The target was an N-acetyltransferase from Actinomycetes.

Target sequence: MVTLDSWSEQDFTLLEGCNTPEMTAHLGGPETPAKLRERQQRYVENAFTGEMFVIVTDDGDRAGLVGYWEHTEAAEMVWETGWAILPEFQGRGLATAAVHEVAKVAAAAGRHSTLHAYPGVTNTASNALCRKAGFVLLGDRDFEYPKGHWMRCNDWCLELSAPRH

Starting minibinder sequence: MFEKLRKMSREERMEEVLKGLKEYLKSLVDEVKKSGDEEAKKELKKIFAELYEDFRTEGEYEYYKMAALVLKYYYKLD

Backbone model:
């Protein structure tokens, strides 16, 4: 069981804790301190096209992050999700629980009926998570993010509950 | 002559750029809506979706703000 807290000014240390070479290898490596501060500002402001949350354990530990945001597939908007769990909290099912919780939030927000995740094809843990969480694999493709950084990713899709309007 | 521009902070400059972008996007949406042309509306939505993705893919804070603004006007075409 996990709780999702809104991202706050206190949570910069989570960004630092996830910004190791090991955890960012599939994203082109660690971000500079200036880039992390910009990312913190985006998350606190909720000014981008989605919401980021802190994953909180039953014991109150702030173990990671999960969010959802607008993404374009074939000129249509869909929800995308992504997550990270601090190393000392990995392997406990927290990411799976968090993805289920954020999927409920995305469904309640409305606007889109699907939630996608794009783990790299070699990211065994994240691909296993998507399958366990009920995502359907739609295929693979080259994915660019940020600009200049390419990797081969799977496109996992979860159909959301019918939103209440 | 250019004293105001030289004294603008980075945040103030970004606000001016976003204001200009907002006015432009609004004018496109208004024109299409007044035309009643459903094919033009569909095409503009596609263009906005592509522009949103282009801006978001840049990975820079300023481009995230531009992407958010494009998305706002994308939904005004619904």
């Amino acid at each position: 069981m996990v709780t999702l807290d809104s991202w706050s000014e206190q949570d910069f240390t989570l960004l630092e804790g996830c910004n190791t070479p090991e955890m960012t290898a599939h994203l082109g490596g660690p971000e500079t301190p200036a880039k992390l501060r910009e990312r913190q500002q985006r998350y606190v402001e909720n000014a981008f096209t989605g919401e980021m949350f802190v994953i909180v354990t039953d014991d109150g530990d702030r173990a990671g992050l999960v969010g959802y945001w607008e993404h374009t597939e074939a000129a249509e908007m869909v929800w995308e999700t992504g997550w990270a769990i601090l190393p000392e909290f990995q392997g406990r099912g927290l990411a799976t629980a968090a993805v289920h919780e954020v999927a409920k939030v995305a469904a309640a927000a409305g606007r889109h009926s699907t939630l996608h995740a794009y783990p790299g094809v070699t990211n065994t843990a994240s691909n296993a998570l998507c399958r366990k969480a009920g995502f359907v694999l739609l295929g693979d493709r080259d994915f660019e993010y940020p600009k200049g950084h390419w990797m081969r990713c799977n496109d996992w899709c979860l159909e959301l509950s019918a939103p209440r309007h | 002559m250019f004293e105001k521009l030289r004294k603008m902070s980075r945040e103030e400059r970004m606000e001016e750029v976003l204001k200009g972008l907002k006015e432009y996007l609004k004018s496109l949406v208004d024109e299409v809506k007044k035309s009643g042309d459903e094919e033009a509306k569909k095409e503009l939505k596609k263009i906005f979706a592509e522009l949103y993705e282009d801006f978001r893919t840049e990975g820079e804070y300023e481009y995230y703000k531009m992407a958010a603004l494009v998305l706002k006007y994308y939904y005004k075409l619904d």

All structures and outcomes here were computed rather than measured, with each effect judged by comparing predicted interfaces.

The first candidate carried E60G, in a binder loop where Glu60 had formed a salt bridge with the target's Lys35. The resulting complex was predicted to hold about as tightly as the starting one, and the mutation was not kept. Gly60 only grazed the target's Glu38, and nearby contacts shifted. The salt bridge apparently added little, as is common for charge pairs exposed to water.

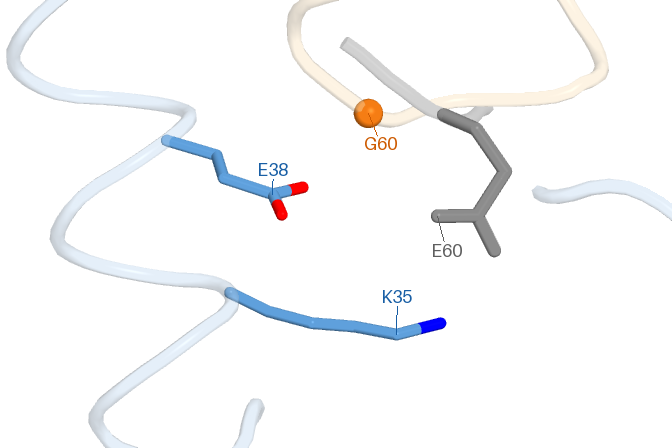
E60G is shown near the target's Lys35 and Glu38, with the old side chain in gray, the new residue in orange and target residues in blue. Throughout, dashed lines are the polar contacts of just the one model drawn; the text goes by what most predictions agree on, which may be fewer bonds.

The next candidate combined A49R in the binder's fourth helix with Y64I and A68S in its fifth. Ala49 had rested against the target's Ala75 and made a backbone hydrogen bond to Thr72. Tyr64 had lain against the target's Arg42 and Tyr145, hydrogen bonding to the latter, while Ala68 had brushed Thr49. Against the target, these mutations made for a worse predicted binder, so the starting design stayed. The variant could not be placed reliably on the target. A long arginine may have crowded the space that suited alanine, but the three effects could not be separated.

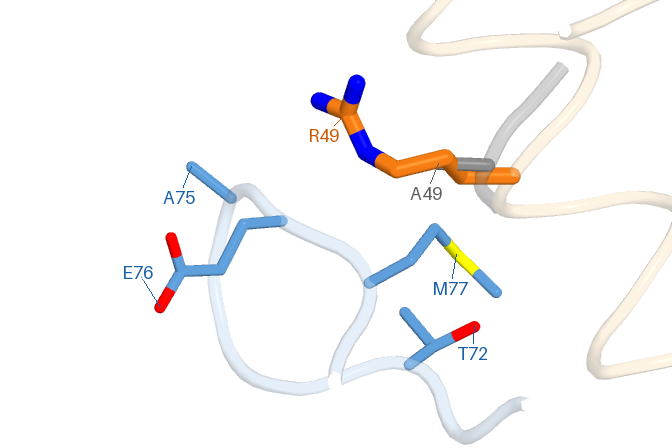
A49R is shown with the target's Thr72, Ala75, Glu76 and Met77.

E53Q and T57I, both in the fourth helix, were then tried together with E60G. The binder's Glu53 had touched the target's Thr72, and Glu60 had paired with Lys35. Its Thr57 had leaned on the target's Glu144 and shared a backbone hydrogen bond with Lys147. The model estimated that this combination boosted binding, and it became the best design so far. Gln53 still touched Thr72, while Ile57 kept threonine's contacts and also reached the target's Tyr145. The binder's Tyr61 gained a backbone hydrogen bond to the target's Glu38 and contact with Glu45, and its Leu71 met the target's Phe48. Isoleucine may have offered a better nonpolar surface, and shedding two negative charges may have suited a site rich in glutamate. No single mutation could be credited, although E60G alone had made no clear difference.

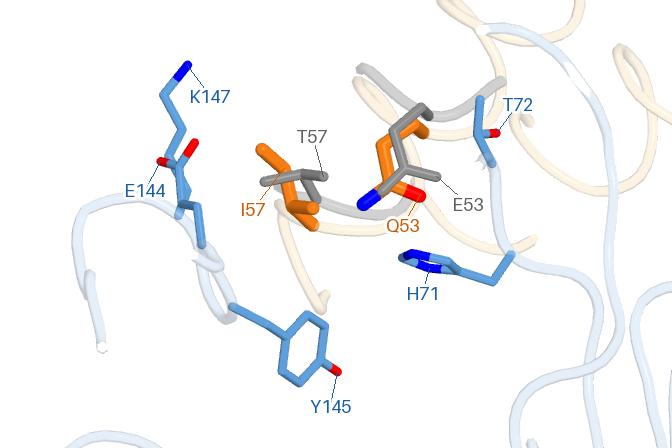
T57I and E53Q are shown with the target's His71, Thr72, Glu144, Tyr145 and Lys147.

On this new background, Y64T replaced a fifth-helix tyrosine that lay against the target's Arg42. The binder bearing Y64T was expected to stick less well than the best design so far, and it was set aside. Thr64 touched the target's Arg42 and Phe48, but the binder's Tyr61 lost its recently gained hydrogen bond to Glu38 and its contact with Glu45. A short, branched side chain probably substituted poorly for a flat ring beside arginine.

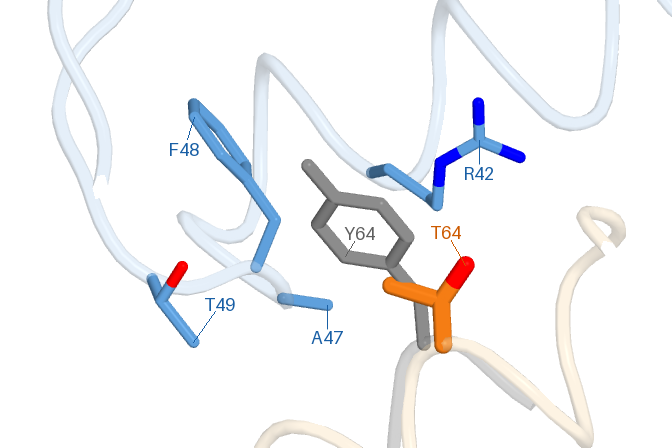
Y64T is shown among the target's Arg42, Ala47, Phe48 and Thr49.

Another candidate joined K46M and Y52F in the fourth helix with Y75M in the fifth. Lys46 had touched the target's Ala75. Tyr52 had nestled against the target's Thr49, Glu70 and Met77, hydrogen bonding to the Glu70 backbone. Tyr75 had contacted the target's Phe48, Glu70 and Arg111, with hydrogen bonds to Glu70 and His112. By the prediction, these mutations probably left the binder holding the target less tightly, and they were dropped. Met46 still touched Ala75 and Phe52 remained well packed, but Met75 scarcely reached Glu70 and Arg111. The hydrogen bonds of both tyrosines were gone, a plausible cause, though neither position was tested alone.

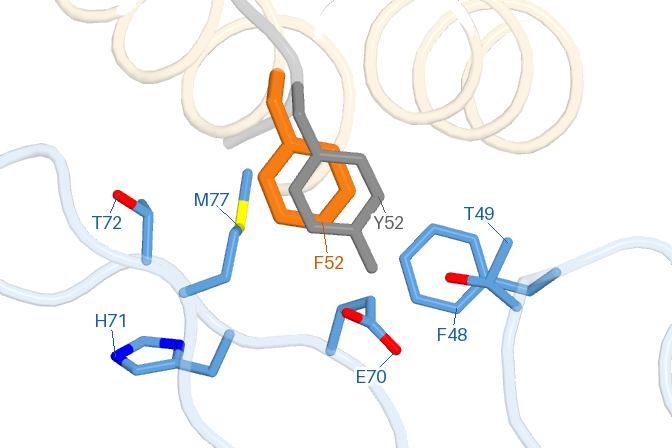
Y52F is shown with target residues including Thr49, Glu70, Thr72 and Met77.

A49Q, E58L and L71N came next, spanning the same two helices. Ala49 had sat against the target's Thr72 and Ala75, and Glu58 had formed a salt bridge with the target's Lys147. Leu71 had fitted among the target's Phe48, Thr49, Glu70 and Met77. The complex with this variant was predicted to be far weaker than that with the best design so far, which was retained. No dependable binding arrangement emerged. Enlarging the alanine, removing the charge pair and putting a polar amide in leucine's place could each have contributed.

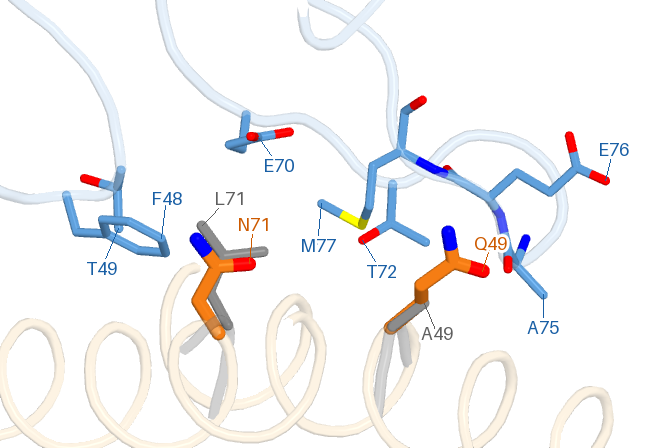
L71N and A49Q are laid onto the earlier design's pose, near target residues including Phe48, Glu70, Ala75 and Met77.

K34A shortened a lysine in the binder's third helix that had no consistent contact with the target. It made for an essentially unchanged binder in the prediction and was not carried forward. Ala34 did not engage the target either, which probably explained the result, although the binder's Tyr61 lost its backbone hydrogen bond to the target's Glu38.

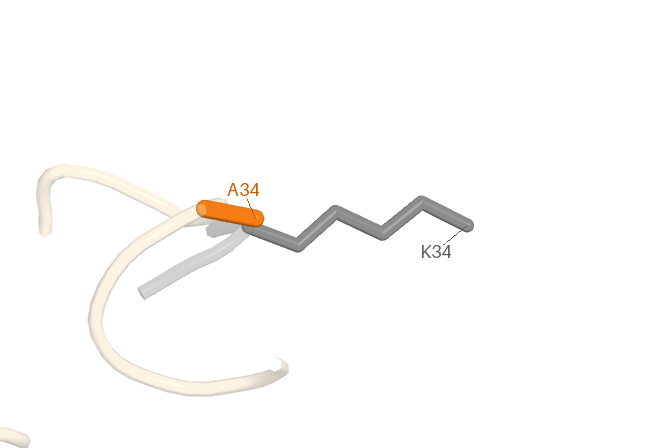
K34A is shown with no target residue near enough to draw.

Y64H put a smaller ring in place of the binder's Tyr64, which had rested on the target's Arg42. The model estimated that binding did not appreciably change, so tyrosine stayed. His64 touched the target's Arg42 and Phe48, while surrounding contacts showed both gains and losses. Threonine had touched the same target residues and fared worse, suggesting that a flat aromatic shape mattered here more than tyrosine's hydroxyl.

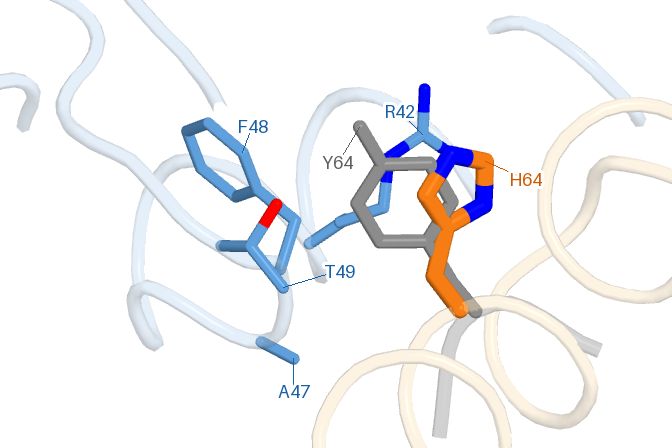
Y64H is shown among the target's Arg42, Ala47, Phe48 and Thr49.

A49E changed only the binder's Ala49, which had tucked against the target's Ala75 with its backbone hydrogen bonded to Thr72. The binder bearing A49E was predicted to stick far worse than the best design so far, and it was discarded. The model found no trustworthy placement for it. Negative charge near the target's Glu76 may have hurt, but candidates with positive arginine or neutral glutamine here had also fared badly, albeit alongside other mutations. Lack of room was the simplest inference that fitted all three.

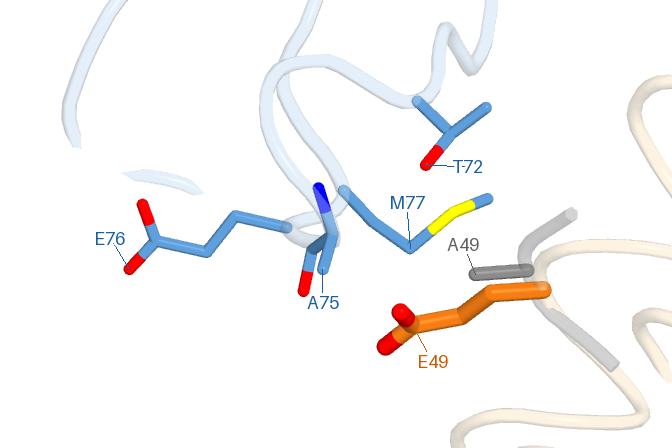
A49E is shown with the target's Thr72, Ala75, Glu76 and Met77.

The following candidate combined Y52R, Y64D and A67S. Tyr52 had contacted the target's Thr49, Glu70 and Met77, Tyr64 had rested on the target's Arg42, and Ala67, in the fifth helix, had just grazed the target's Thr49. According to the model, these mutations probably left the binder gripping far less tightly, and none was kept. Its position on the target was too uncertain to reveal new contacts. Exchanging two aromatic rings for charged groups may have removed much of the packing surface, though the share of each mutation remained unknown.

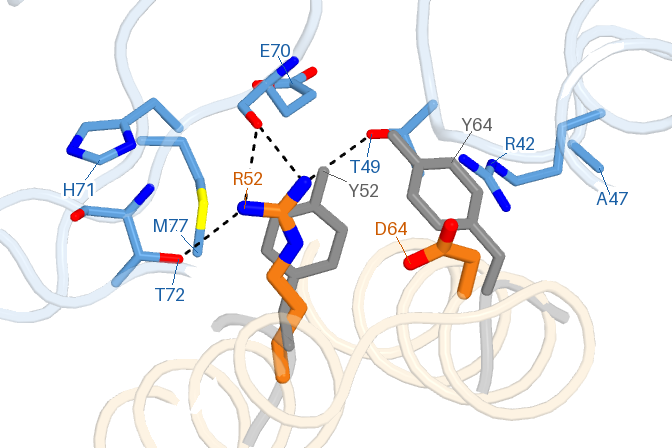
Y52R and Y64D are shown with target residues including Arg42, Thr49, Glu70 and Met77.

L21G removed the side chain of a leucine in a binder loop that had made no lasting contact with the target. The complex with the L21G variant was predicted to hold more tightly than that with the best design so far, and the mutation was carried forward. Gly21 had no steady partner on the target either, so the contacts did not explain the gain. Glycine permits backbone angles that leucine disfavors, and an effect on the binder's own fold was one possibility.

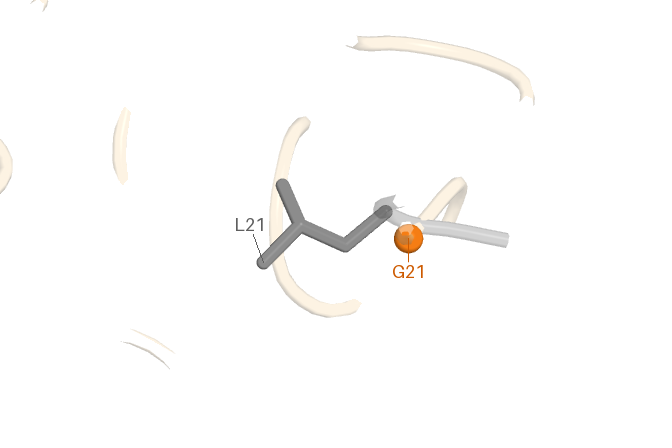
L21G is shown in its loop, with no target residue close enough to draw.

K34A was then tried on the design containing Gly21, in which the binder's Lys34 still lacked a regular target contact. It made for a binder of about the same predicted strength and was left out. Ala34 picked up no contact, and a hydrogen bond that the best design so far made between its Tyr64 and the target's Thr49 disappeared at no evident cost.

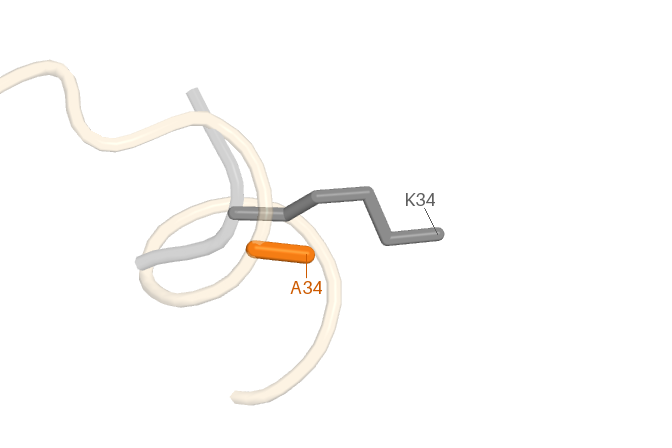
K34A is shown in the third helix, with no target residue within drawing range.

D37S replaced an aspartate in a binder loop that had not consistently touched the target. The model estimated that binding stayed about the same, and Asp37 was retained. Ser37 also made no steady contact. The bond from the binder's Tyr64 to the target's Thr49 again vanished, suggesting that neither it nor the loop's charge counted for much.

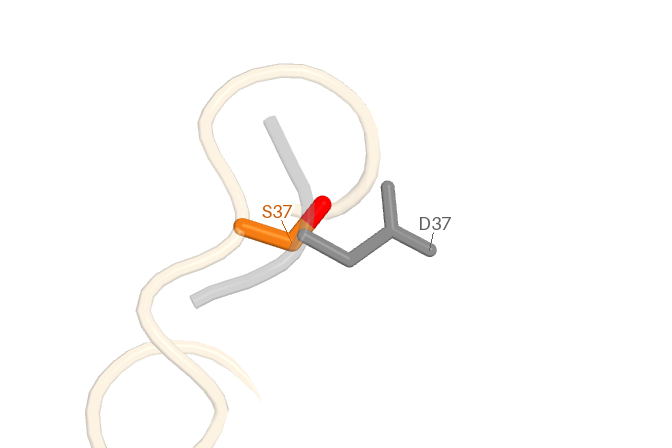
D37S is shown in its loop, with no target residue near enough to draw.

L5F enlarged a leucine in the binder's first helix that had no stable contact with the target. The binder bearing L5F was expected to stick about as well as the best design so far, so it was not adopted. Phe5 did not engage the target, while the binder's Tyr64 switched its hydrogen bond from the target's Thr49 to Tyr145. That hydroxyl's choice of partner seemed to matter little.

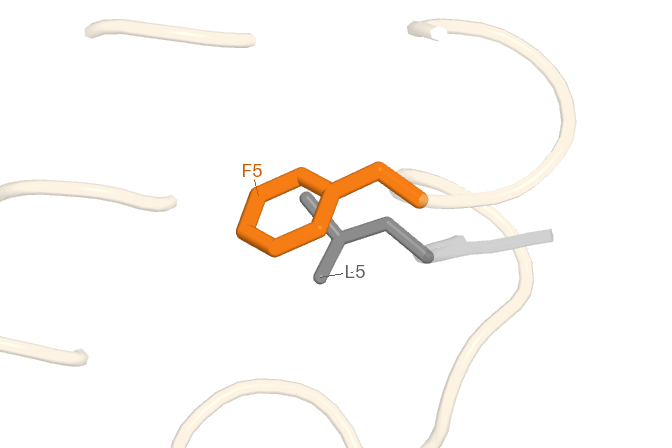
L5F is shown in the first helix, with no target residue close enough to draw.

A67G removed a methyl group from the binder's fifth helix, where Ala67 by now had no steady target contact. In the prediction, A67G probably left the binder holding the target more tightly, and it was kept. Gly67 made no regular contact itself, but the binder's Tyr61 reached the target's Ala47, and its Tyr74 gained a hydrogen bond to the backbone of the target's Ala75. The hydrogen bonds from binder Ala49 to target Thr72 and from binder Tyr64 to target Thr49 were lost. Glycine usually destabilizes a helix, but here the smaller residue may have let the helix settle differently against the target.

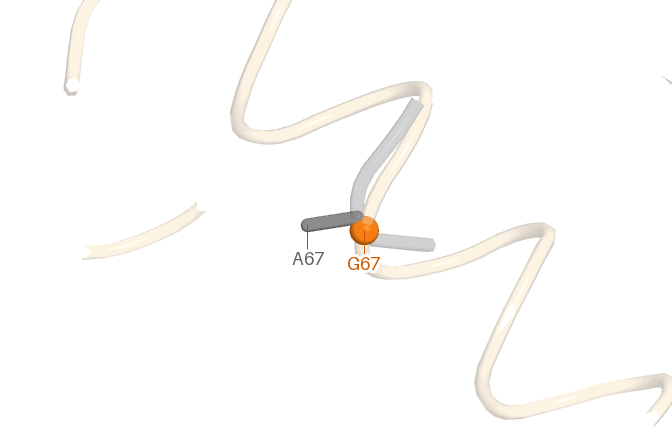
A67G is shown in the fifth helix, with no target residue within drawing range.

That candidate was the overall best, carrying L21G, E53Q, T57I, E60G and A67G. It was predicted to bind far better than the starting design, and its interface was modelled with confidence.

Final sequence: MFEKLRKMSREERMEEVLKGGKEYLKSLVDEVKKSGDEEAKKELKKIFAELYQDFRIEGGYEYYKMGALVLKYYYKLD

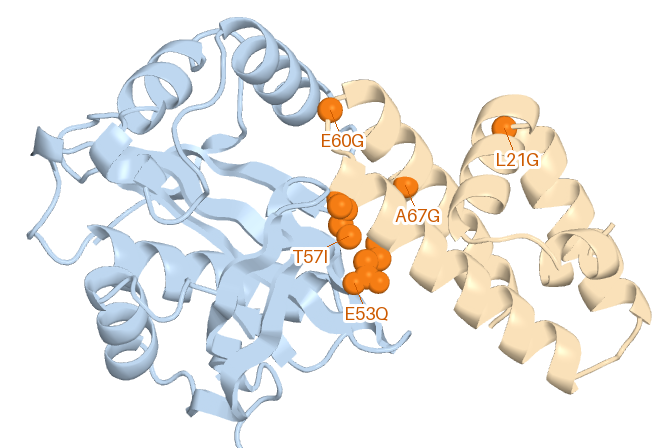
The whole final complex is shown with the target in pale blue, the binder in pale orange and the side chains that differ from the start as orange spheres.

The predictions favored an interface carried by the binder's fourth and fifth helices. Around the target's Glu70 and Met77, they favored keeping nonpolar Leu71 and the tyrosines at 52 and 75, which supplied both packing and hydrogen bonds, although these were only changed in combinations. Binder position 49 did best as a small alanine against the target's Ala75, and position 64 as an aromatic ring beside the target's Arg42. The binder's Arg56 and Glu58 formed salt bridges with the target's Glu80 and Lys147, and its Tyr61 and Tyr74 added packing and hydrogen bonds, but their individual worth went untested.

The predictions also favored neutral Gln53, nonpolar Ile57 and Gly60 as a set, along with glycines at 21 and 67 that appeared to act indirectly. They argued against long side chains at binder position 49, glutamate in particular, against losing the ring at 64, and against combinations that stripped the hydrogen bonds from 52 and 75 or put charged or small polar residues in place of Tyr52 and Leu71.